A binder for this site on a DNA-binding transcriptional MerR regulator from Actinomycetota faces mixed chemistry. Acidic side chains, nonpolar patches and exposed backbone lie close together across helices and loops. Covering the greasy parts means displacing water from their polar neighbours, which then need new partners.

Every structure here is computed, and every gain or loss is an estimate rather than a measurement.

Target sequence: MRIGDLSAATGASARSLRYYEEQGLLSSDRGPGGQRRYPESATERVGLIRTLLAAGLSTSAIADVLPCVADEAIRTPWLSARLTEELRRIEAQMAELRRTHEILAGLVENYTIAVDDPPLAGELHGSAGDLRQ

Starting minibinder, 78 residues: MSLEEFKKKLEELLDKVVKENPGDEEKLGFLFARMNSGLNGAHRYYKEKGDEEKAKQMYDFKEALIEIFSDLFKRLRA

Predicted starting complex, target first:
Amino acid sequence: MRIGDLSAATGASARSLRYYEEQGLLSSDRGPGGQRRYPESATERVGLIRTLLAAGLSTSAIADVLPCVADEAIRTPWLSARLTEELRRIEAQMAELRRTHEILAGLVENYTIAVDDPPLAGELHGSAGDLRQ
Amino acid sequence: MSLEEFKKKLEELLDKVVKENPGDEEKLGFLFARMNSGLNGAHRYYKEKGDEEKAKQMYDFKEALIEIFSDLFKRLRA
């Protein structure tokens, strides 16, 4: 099939399909007119690539796992271990983001308290920029 | 190295590994993962250098690696 047919079948843009090819995740042959041609199996492969991207894997990590995801014959406990490693990386990022959220929430609370100062704070304006906000 | 030389060398290596490690599919899986990752890295390297011919060669080696390992696992599990 041509790149437009693959794009329509998968919902991936032609730009994305060319990017996958550049990253070594997808391959095409050249047809009689020099246009890219993809096998019927390319539809499923693009679906897998998009799923793994949505799961947060880099294209490098996708290249490493994709053969085992696509072909159960070479699927070994290595695949499960490798995906668990990616899961642990995501869990660490979630913990880091939670800490960042706590810090910002604390800052919001501190400045909200400062903004809630009595109405007379504006009358004592000699402290411009120090406690108001 | 040509694609045929790569295939031959790979099959010779796998014959030795299977004989020395009977039934050890985990070791074969680890070996596949290392070789596949290495070929992916080589492909990226040549793409970055603009060497399209070498990049294609690395991709072809990777496809051969996948095929040979797939056939090997099927035979071992038959």

The binder meets the target with its second and third helices. Each trial makes one or more swaps in the incumbent, the best design so far, and is compared with it.

## Trial 1: Longer polar side chains

Q: What does Asn40Gln + Tyr59Arg do?

A: The variant is predicted to bind far worse, with no reliable placement on the target. In the incumbent, Asn40 on helix 2 hydrogen-bonds to target Asp64 and the Ala63 backbone, while Tyr59 on helix 3 rests against target Gly24 and Ser27. A longer amide may overshoot its partners, or the ring may be missed.

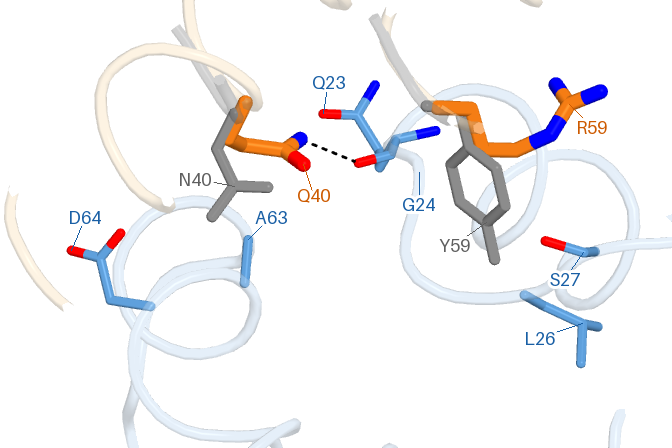
Asn40Gln + Tyr59Arg, with old side chains gray, new ones orange and target residues, including Gly24, Ser27, Ala63 and Asp64, blue. These views use one predicted model apiece and draw its polar contacts as dashes; only those that persist from model to model count as bonds in the text.

## Trial 2: The middle of helix 3

Q: How does Lys62Glu + Ile66Val fare?

A: Predicted binding is much worse, and the pose is uncertain. Lys62 donates a hydrogen bond to the target's Gly24 backbone, which glutamate's charged side chain cannot do. Valine also has less reach than Ile66, which touches target Pro67. Either swap could be responsible.

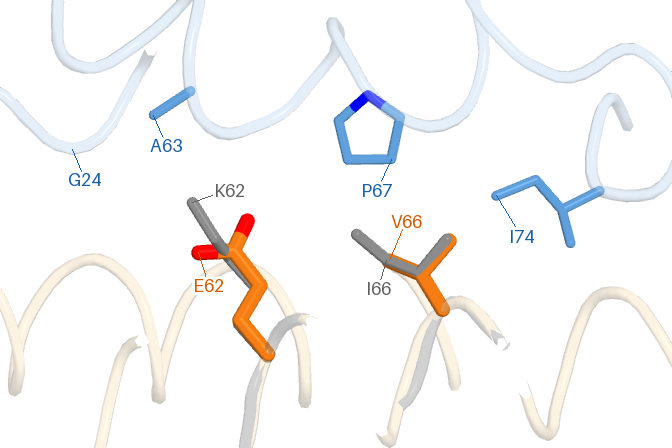
Lys62Glu + Ile66Val overlaid on the earlier pose, near target Gly24 and Pro67.

## Trial 3: An acid and a thioether

Q: What comes of Ala33Asp + Tyr59Met?

A: This pair is predicted to bind far worse and yields no dependable complex. Ala33 on helix 2 lies against target Trp78, plausibly a poor place to bury a charge. Methionine, meanwhile, lacks the flat face that Tyr59 offers target Gly24 and Ser27.

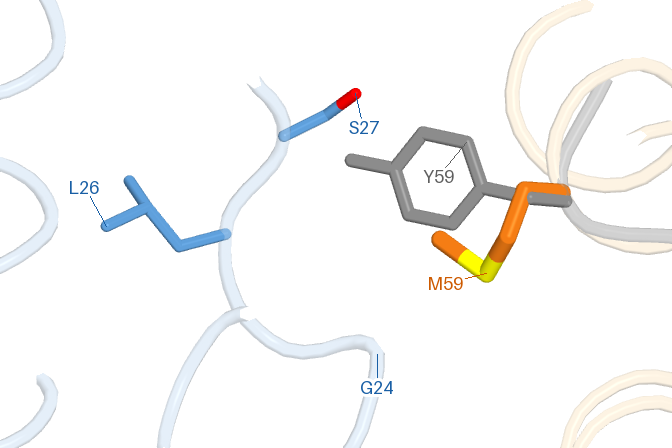
Tyr59Met overlaid on the earlier pose, beside target Gly24, Leu26 and Ser27.

## Trial 4: Relocating an arginine

Q: What about Glu26Arg + Arg77Leu?

A: Binding is expected to be far worse, with no clear docking position. Glu26 on helix 2 has no steady partner, but Arg77, at the end of helix 3, hydrogen-bonds to the backbone of target Ala73 and Arg75. Leucine's side chain cannot, which may explain the drop.

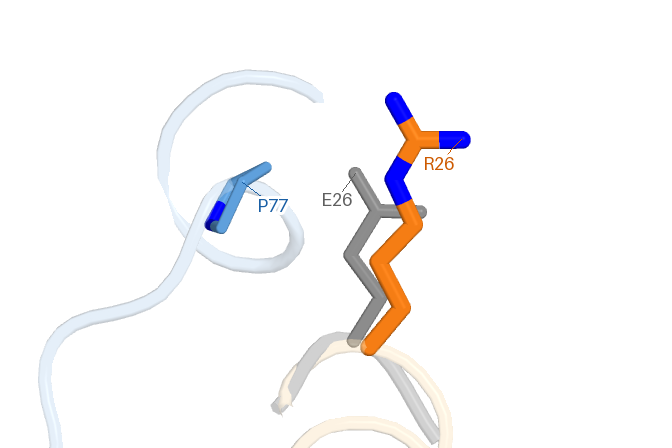
Glu26Arg overlaid on the earlier pose, near target Pro77.

## Trial 5: Close chemical relatives

Q: How does Glu25Asp + Glu26Asp + Ile66Val + Arg77Lys compare?

A: It is predicted to bind much worse and cannot be placed reliably. Every charge is preserved, so shape or helix stability may matter. Glu25 only grazes target Thr76, whereas Ile66 and Arg77 have steady contacts to lose.

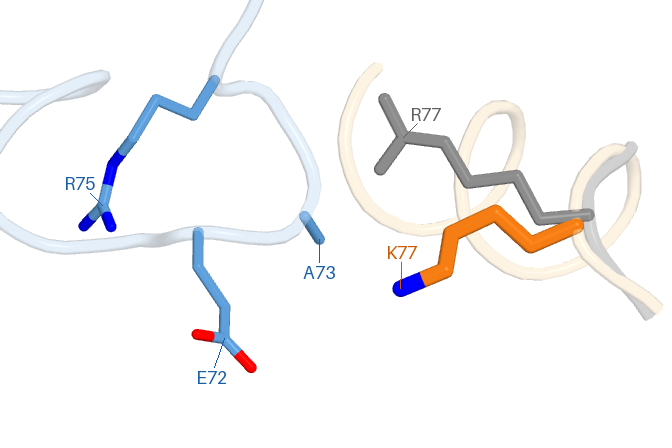
Arg77Lys overlaid on the earlier pose, with target Glu72, Ala73 and Arg75.

## Trial 6: A ring at position 74

Q: What does Lys74Tyr do alone?

A: The prediction is for far worse binding, without a trustworthy pose. Lys74 on helix 3 leans on target Ala73. A rigid ring may not fit where the flexible chain does, though this modest contact hardly explains so large an effect.

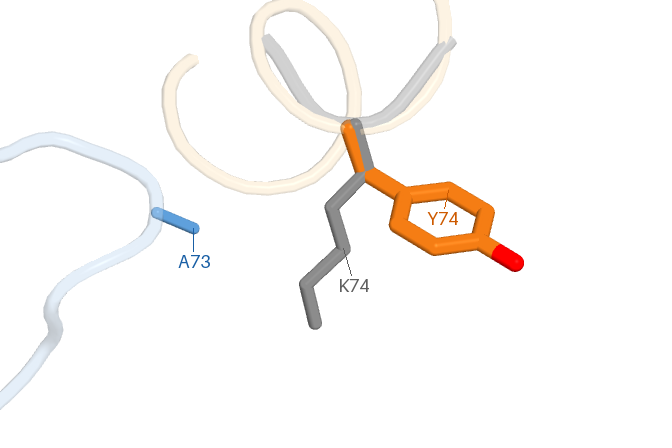
Lys74Tyr overlaid on the earlier pose, beside target Ala73.

## Trial 7: Replacing two rings

Q: What follows from His43Asp + Phe73Val?

A: Modelled binding is far worse, and the arrangement is unresolved. His43 on helix 2 brushes target Glu22, Gln23 and Gly24, so aspartate could meet a like charge. Phe73 on helix 3 covers target Ala73, Ile74 and Thr76, probably more than valine can span.

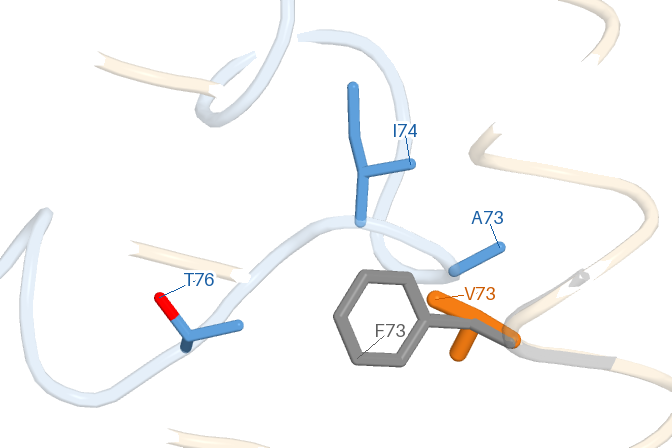
Phe73Val overlaid on the earlier pose, with target Ala73, Ile74 and Thr76.

## Trial 8: Along helix 3

Q: How does Tyr59His + Arg77Glu turn out?

A: It is predicted to bind far worse, with no convincing fit. Histidine offers target Gly24 and Ser27 a smaller, more polar ring. Glutamate replaces Arg77's hydrogen-bond donors with acceptors, a likely mismatch for the target's backbone carbonyls.

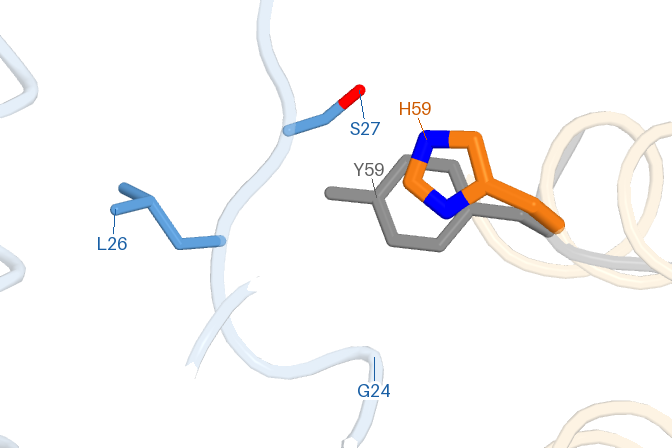
Tyr59His overlaid on the earlier pose, near target Gly24, Leu26 and Ser27.

## Trial 9: Early in helix 2

Q: What is the effect of Glu26Asp + Phe32Pro?

A: Much worse binding is predicted, and no pose is credible. Phe32 sits against target Pro67, Cys68 and Ile74. Proline removes that ring and, lacking a backbone NH, may also distort the helix.

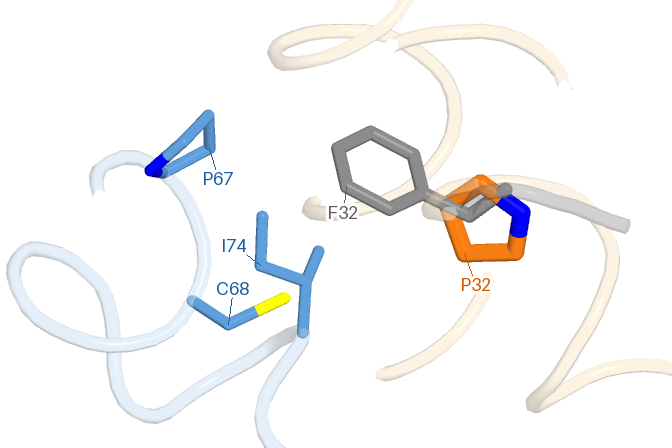
Phe32Pro overlaid on the earlier pose, with target Pro67, Cys68 and Ile74.

## Trial 10: Another ring at position 43

Q: What does His43Phe do?

A: This variant is predicted to bind better and becomes the incumbent. Where histidine only skims the surface, phenylalanine settles against target Gln23 and Gly24. Glycine leaves its backbone accessible, and a larger, nonpolar ring probably covers it at less cost in shedding water.

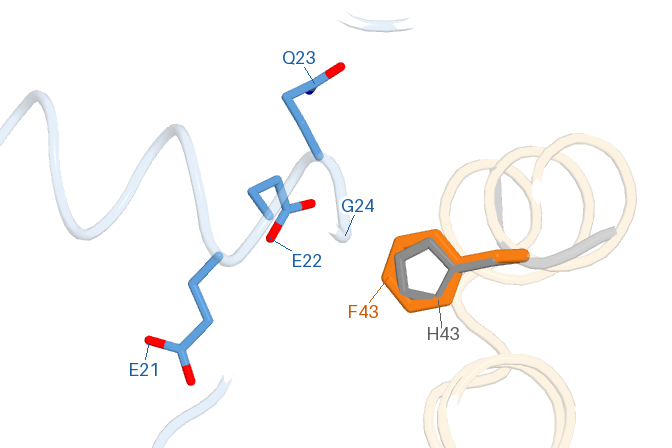
His43Phe beside target Glu21, Glu22, Gln23 and Gly24.

## Trial 11: Position 73 alone

Q: How does Phe73Val fare by itself?

A: Predicted binding is far worse. Valine still touches target Ala73 but misses Ile74 and Thr76, and binder Arg77 loses its hydrogen bond to the target's Arg75 backbone. The ring seems both to cover this loop and to support its neighbour's grip.

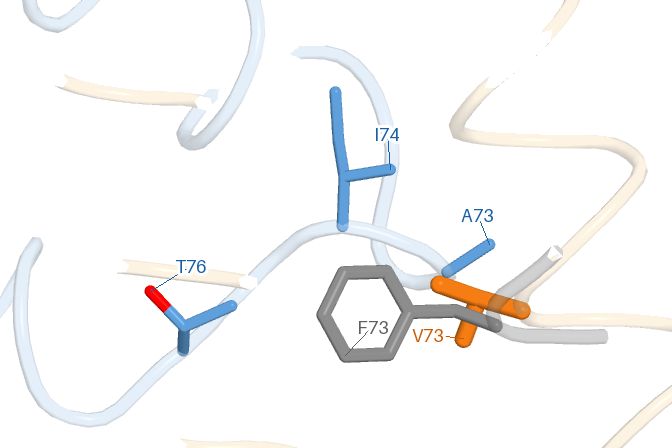
Phe73Val with target Ala73, Ile74 and Thr76.

## Trial 12: A branched chain at position 32

Q: What happens with Phe32Ile?

A: The design is expected to bind far worse, and its position becomes uncertain. Isoleucine is also hydrophobic, so the target patch of Pro67, Cys68 and Ile74 apparently needs the ring's shape or reach too.

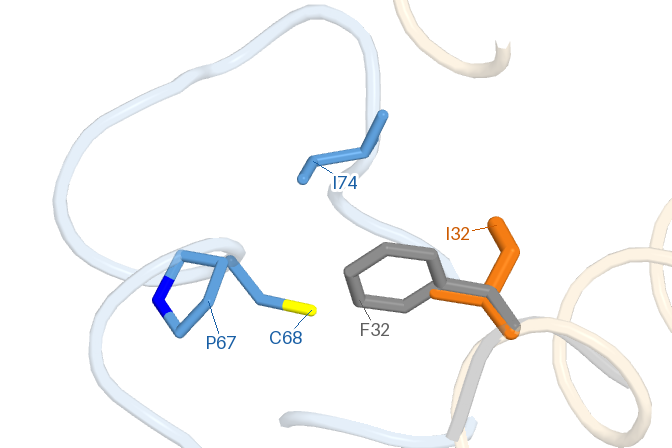
Phe32Ile overlaid on the earlier pose, near target Pro67, Cys68 and Ile74.

## Trial 13: A methyl at position 77

Q: What does Arg77Ala change?

A: It is predicted to bind worse. The hydrogen bonds to the backbone of target Ala73 and Arg75 vanish, and binder Phe73 leaves target Thr76. Binder Ser70 gains contact with target Ile74, apparently too little to compensate.

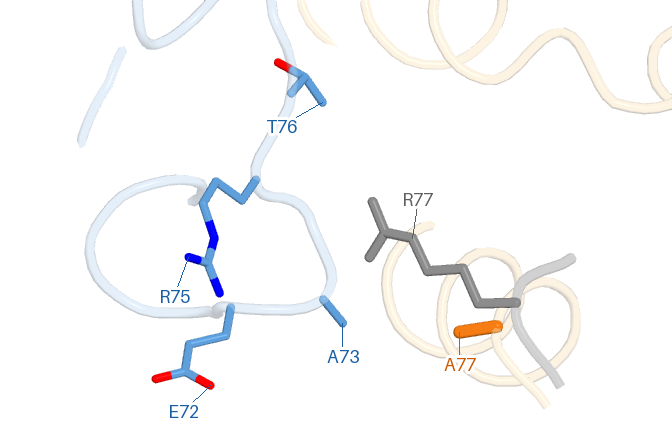
Arg77Ala with target Glu72, Ala73, Arg75 and Thr76.

## Trial 14: A phenol and an isomer

Q: Where does Lys47Tyr + Ile66Leu lead?

A: To far worse predicted binding. Tyr47 on helix 2 still touches target Glu22 but loses the incumbent's salt bridge to it. Leu66 keeps target Pro67 and adds Ile74, while binder Arg44 settles against target Ser60. The lost charge pair may outweigh this extra packing, though neither swap is tested alone.

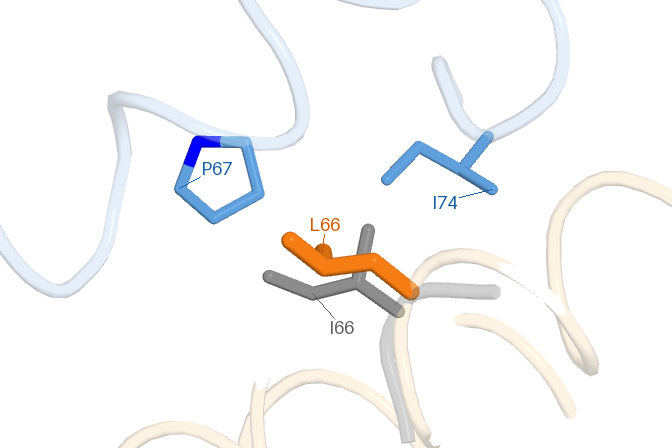
Ile66Leu beside target Pro67 and Ile74.

## Trial 15: Leucine at position 32

Q: How does Phe32Leu compare?

A: Computed binding is much worse. Leucine keeps target Ile74 and reaches Leu79, but abandons Pro67 and Cys68. Binder Phe73 also loses target Ala73, and Arg77 its bond to the target's Arg75 backbone, suggesting that Phe32 helps seat helix 3 as well.

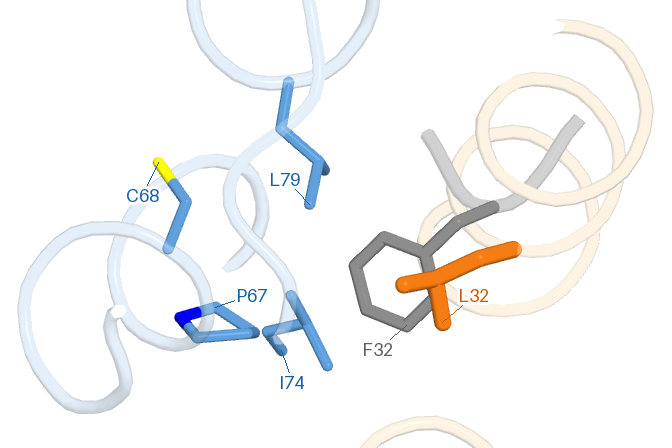
Phe32Leu among target Pro67, Cys68, Ile74 and Leu79.

## Trial 16: Smaller side chains

Q: What results from Asn40Ser + Phe73Ala?

A: The pair is predicted to bind far worse. Serine loses the hydrogen bonds to target Ala63 and Asp64, and the new alanine reaches only target Ala73. Binder Lys62 shifts its backbone bond from target Gly24 to Ala63, and Arg77 releases target Arg75. Both replacements look too short.

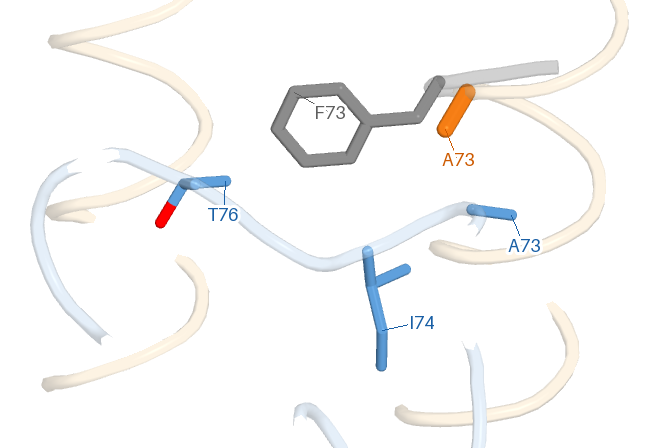
Binder Phe73Ala with target Ala73, Ile74 and Thr76.

## Trial 17: Around the rim

Q: What does Glu25Ile + Arg44Ala + Phe69Met + Arg77Lys do?

A: Far worse binding is predicted, with no settled complex. Glu25, Arg44 and Phe69 only graze target Thr76, Ser60 and Ile74, respectively. Lysine may fail to reproduce Arg77's forked hydrogen bonding, but the other swaps could contribute.

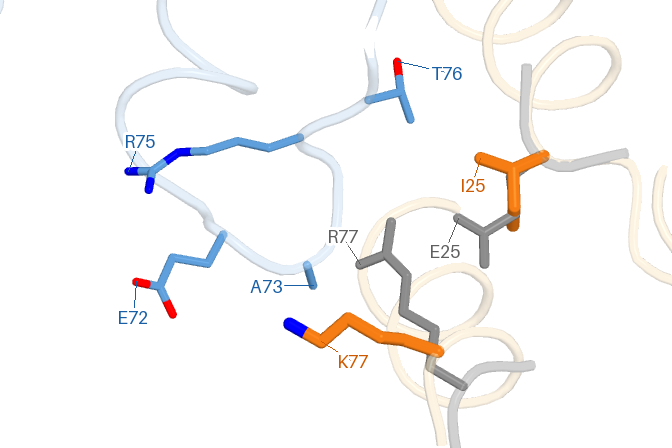
Glu25Ile + Arg77Lys overlaid on the earlier pose, near target Ala73, Arg75 and Thr76.

## Trial 18: Away from the interface

Q: What comes of Val17Phe + Ala78Gln?

A: The variant is predicted to bind better, so both swaps join the incumbent. Neither position 17 on helix 1 nor position 78 at the binder's tail steadily touches the target, before or after. Contacts do not explain the gain, although a steadier binder fold is possible.

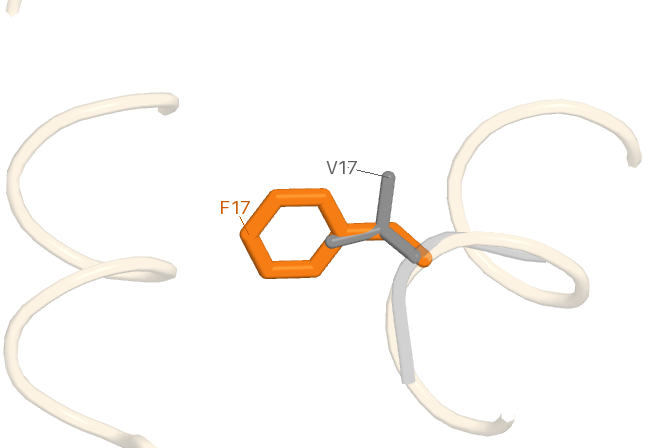
Val17Phe, with no target residue close enough to draw.

## Trial 19: Redistributing charge

Q: How does Lys7Ala + Glu63Asp + Ser70Arg + Asp71Asn fare?

A: Predicted binding is better, and all four swaps are kept. On helix 3, Ser70's hydrogen bond to target Asp71 gives way to a salt bridge, with Arg70 also lying against target Asp71 and Ile74. Binder Phe73 loses target Ala73, and the other swapped positions have no steady target contact. Arginine is a plausible cause, but it is not isolated.

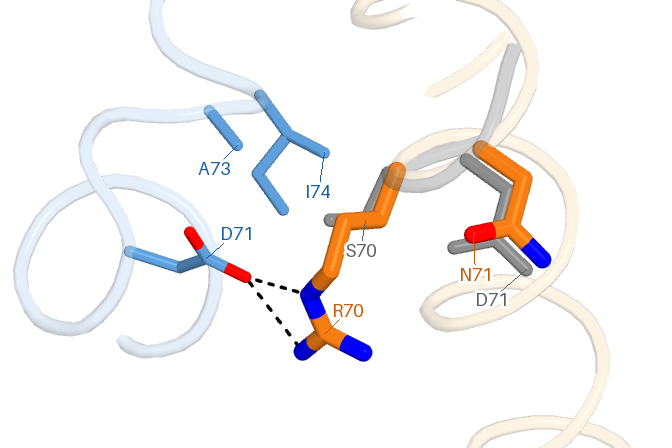
Binder Ser70Arg + Asp71Asn near target Asp71, Ala73 and Ile74.

## What this target wants

The best design carries Lys7Ala + Val17Phe + His43Phe + Glu63Asp + Ser70Arg + Asp71Asn + Ala78Gln. It is predicted to bind far better than the start, with a confidently modelled interface.

Final sequence: MSLEEFAKKLEELLDKFVKENPGDEEKLGFLFARMNSGLNGAFRYYKEKGDEEKAKQMYDFKDALIEIFRNLFKRLRQ

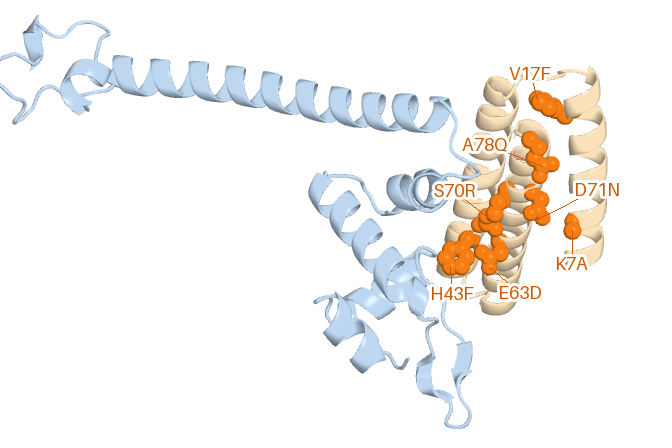
The final complex, with the target pale blue, the binder pale orange and side chains changed from the start as orange spheres.

The predictions favor phenylalanine at three binder positions, each backed by single swaps: 32 against target Pro67, Cys68 and Ile74, 43 against Glu22 to Gly24, and 73 against Ile74 and Thr76. Single swaps also support keeping binder Arg77 to donate hydrogen bonds to the target's loop backbone, and Lys74 rather than tyrosine beside it.

Combined swaps suggest, less firmly, positive partners for the target's acids: binder Lys47 for Glu22 and Arg70 for Asp71. They also favor keeping the binder's Asn40 and Lys62 for hydrogen bonds, a small Ala33 against target Trp78, and Tyr59 and Ile66 for packing. Binder Asn36 bonds to the backbone of target Ala63 and Asp64 but is never varied.

The predictions argue against shrinking the aromatic anchors, putting proline in helix 2, or introducing acids at contact positions. Even close chemical relatives deserve caution, since this surface appears sensitive to a side chain's length and shape.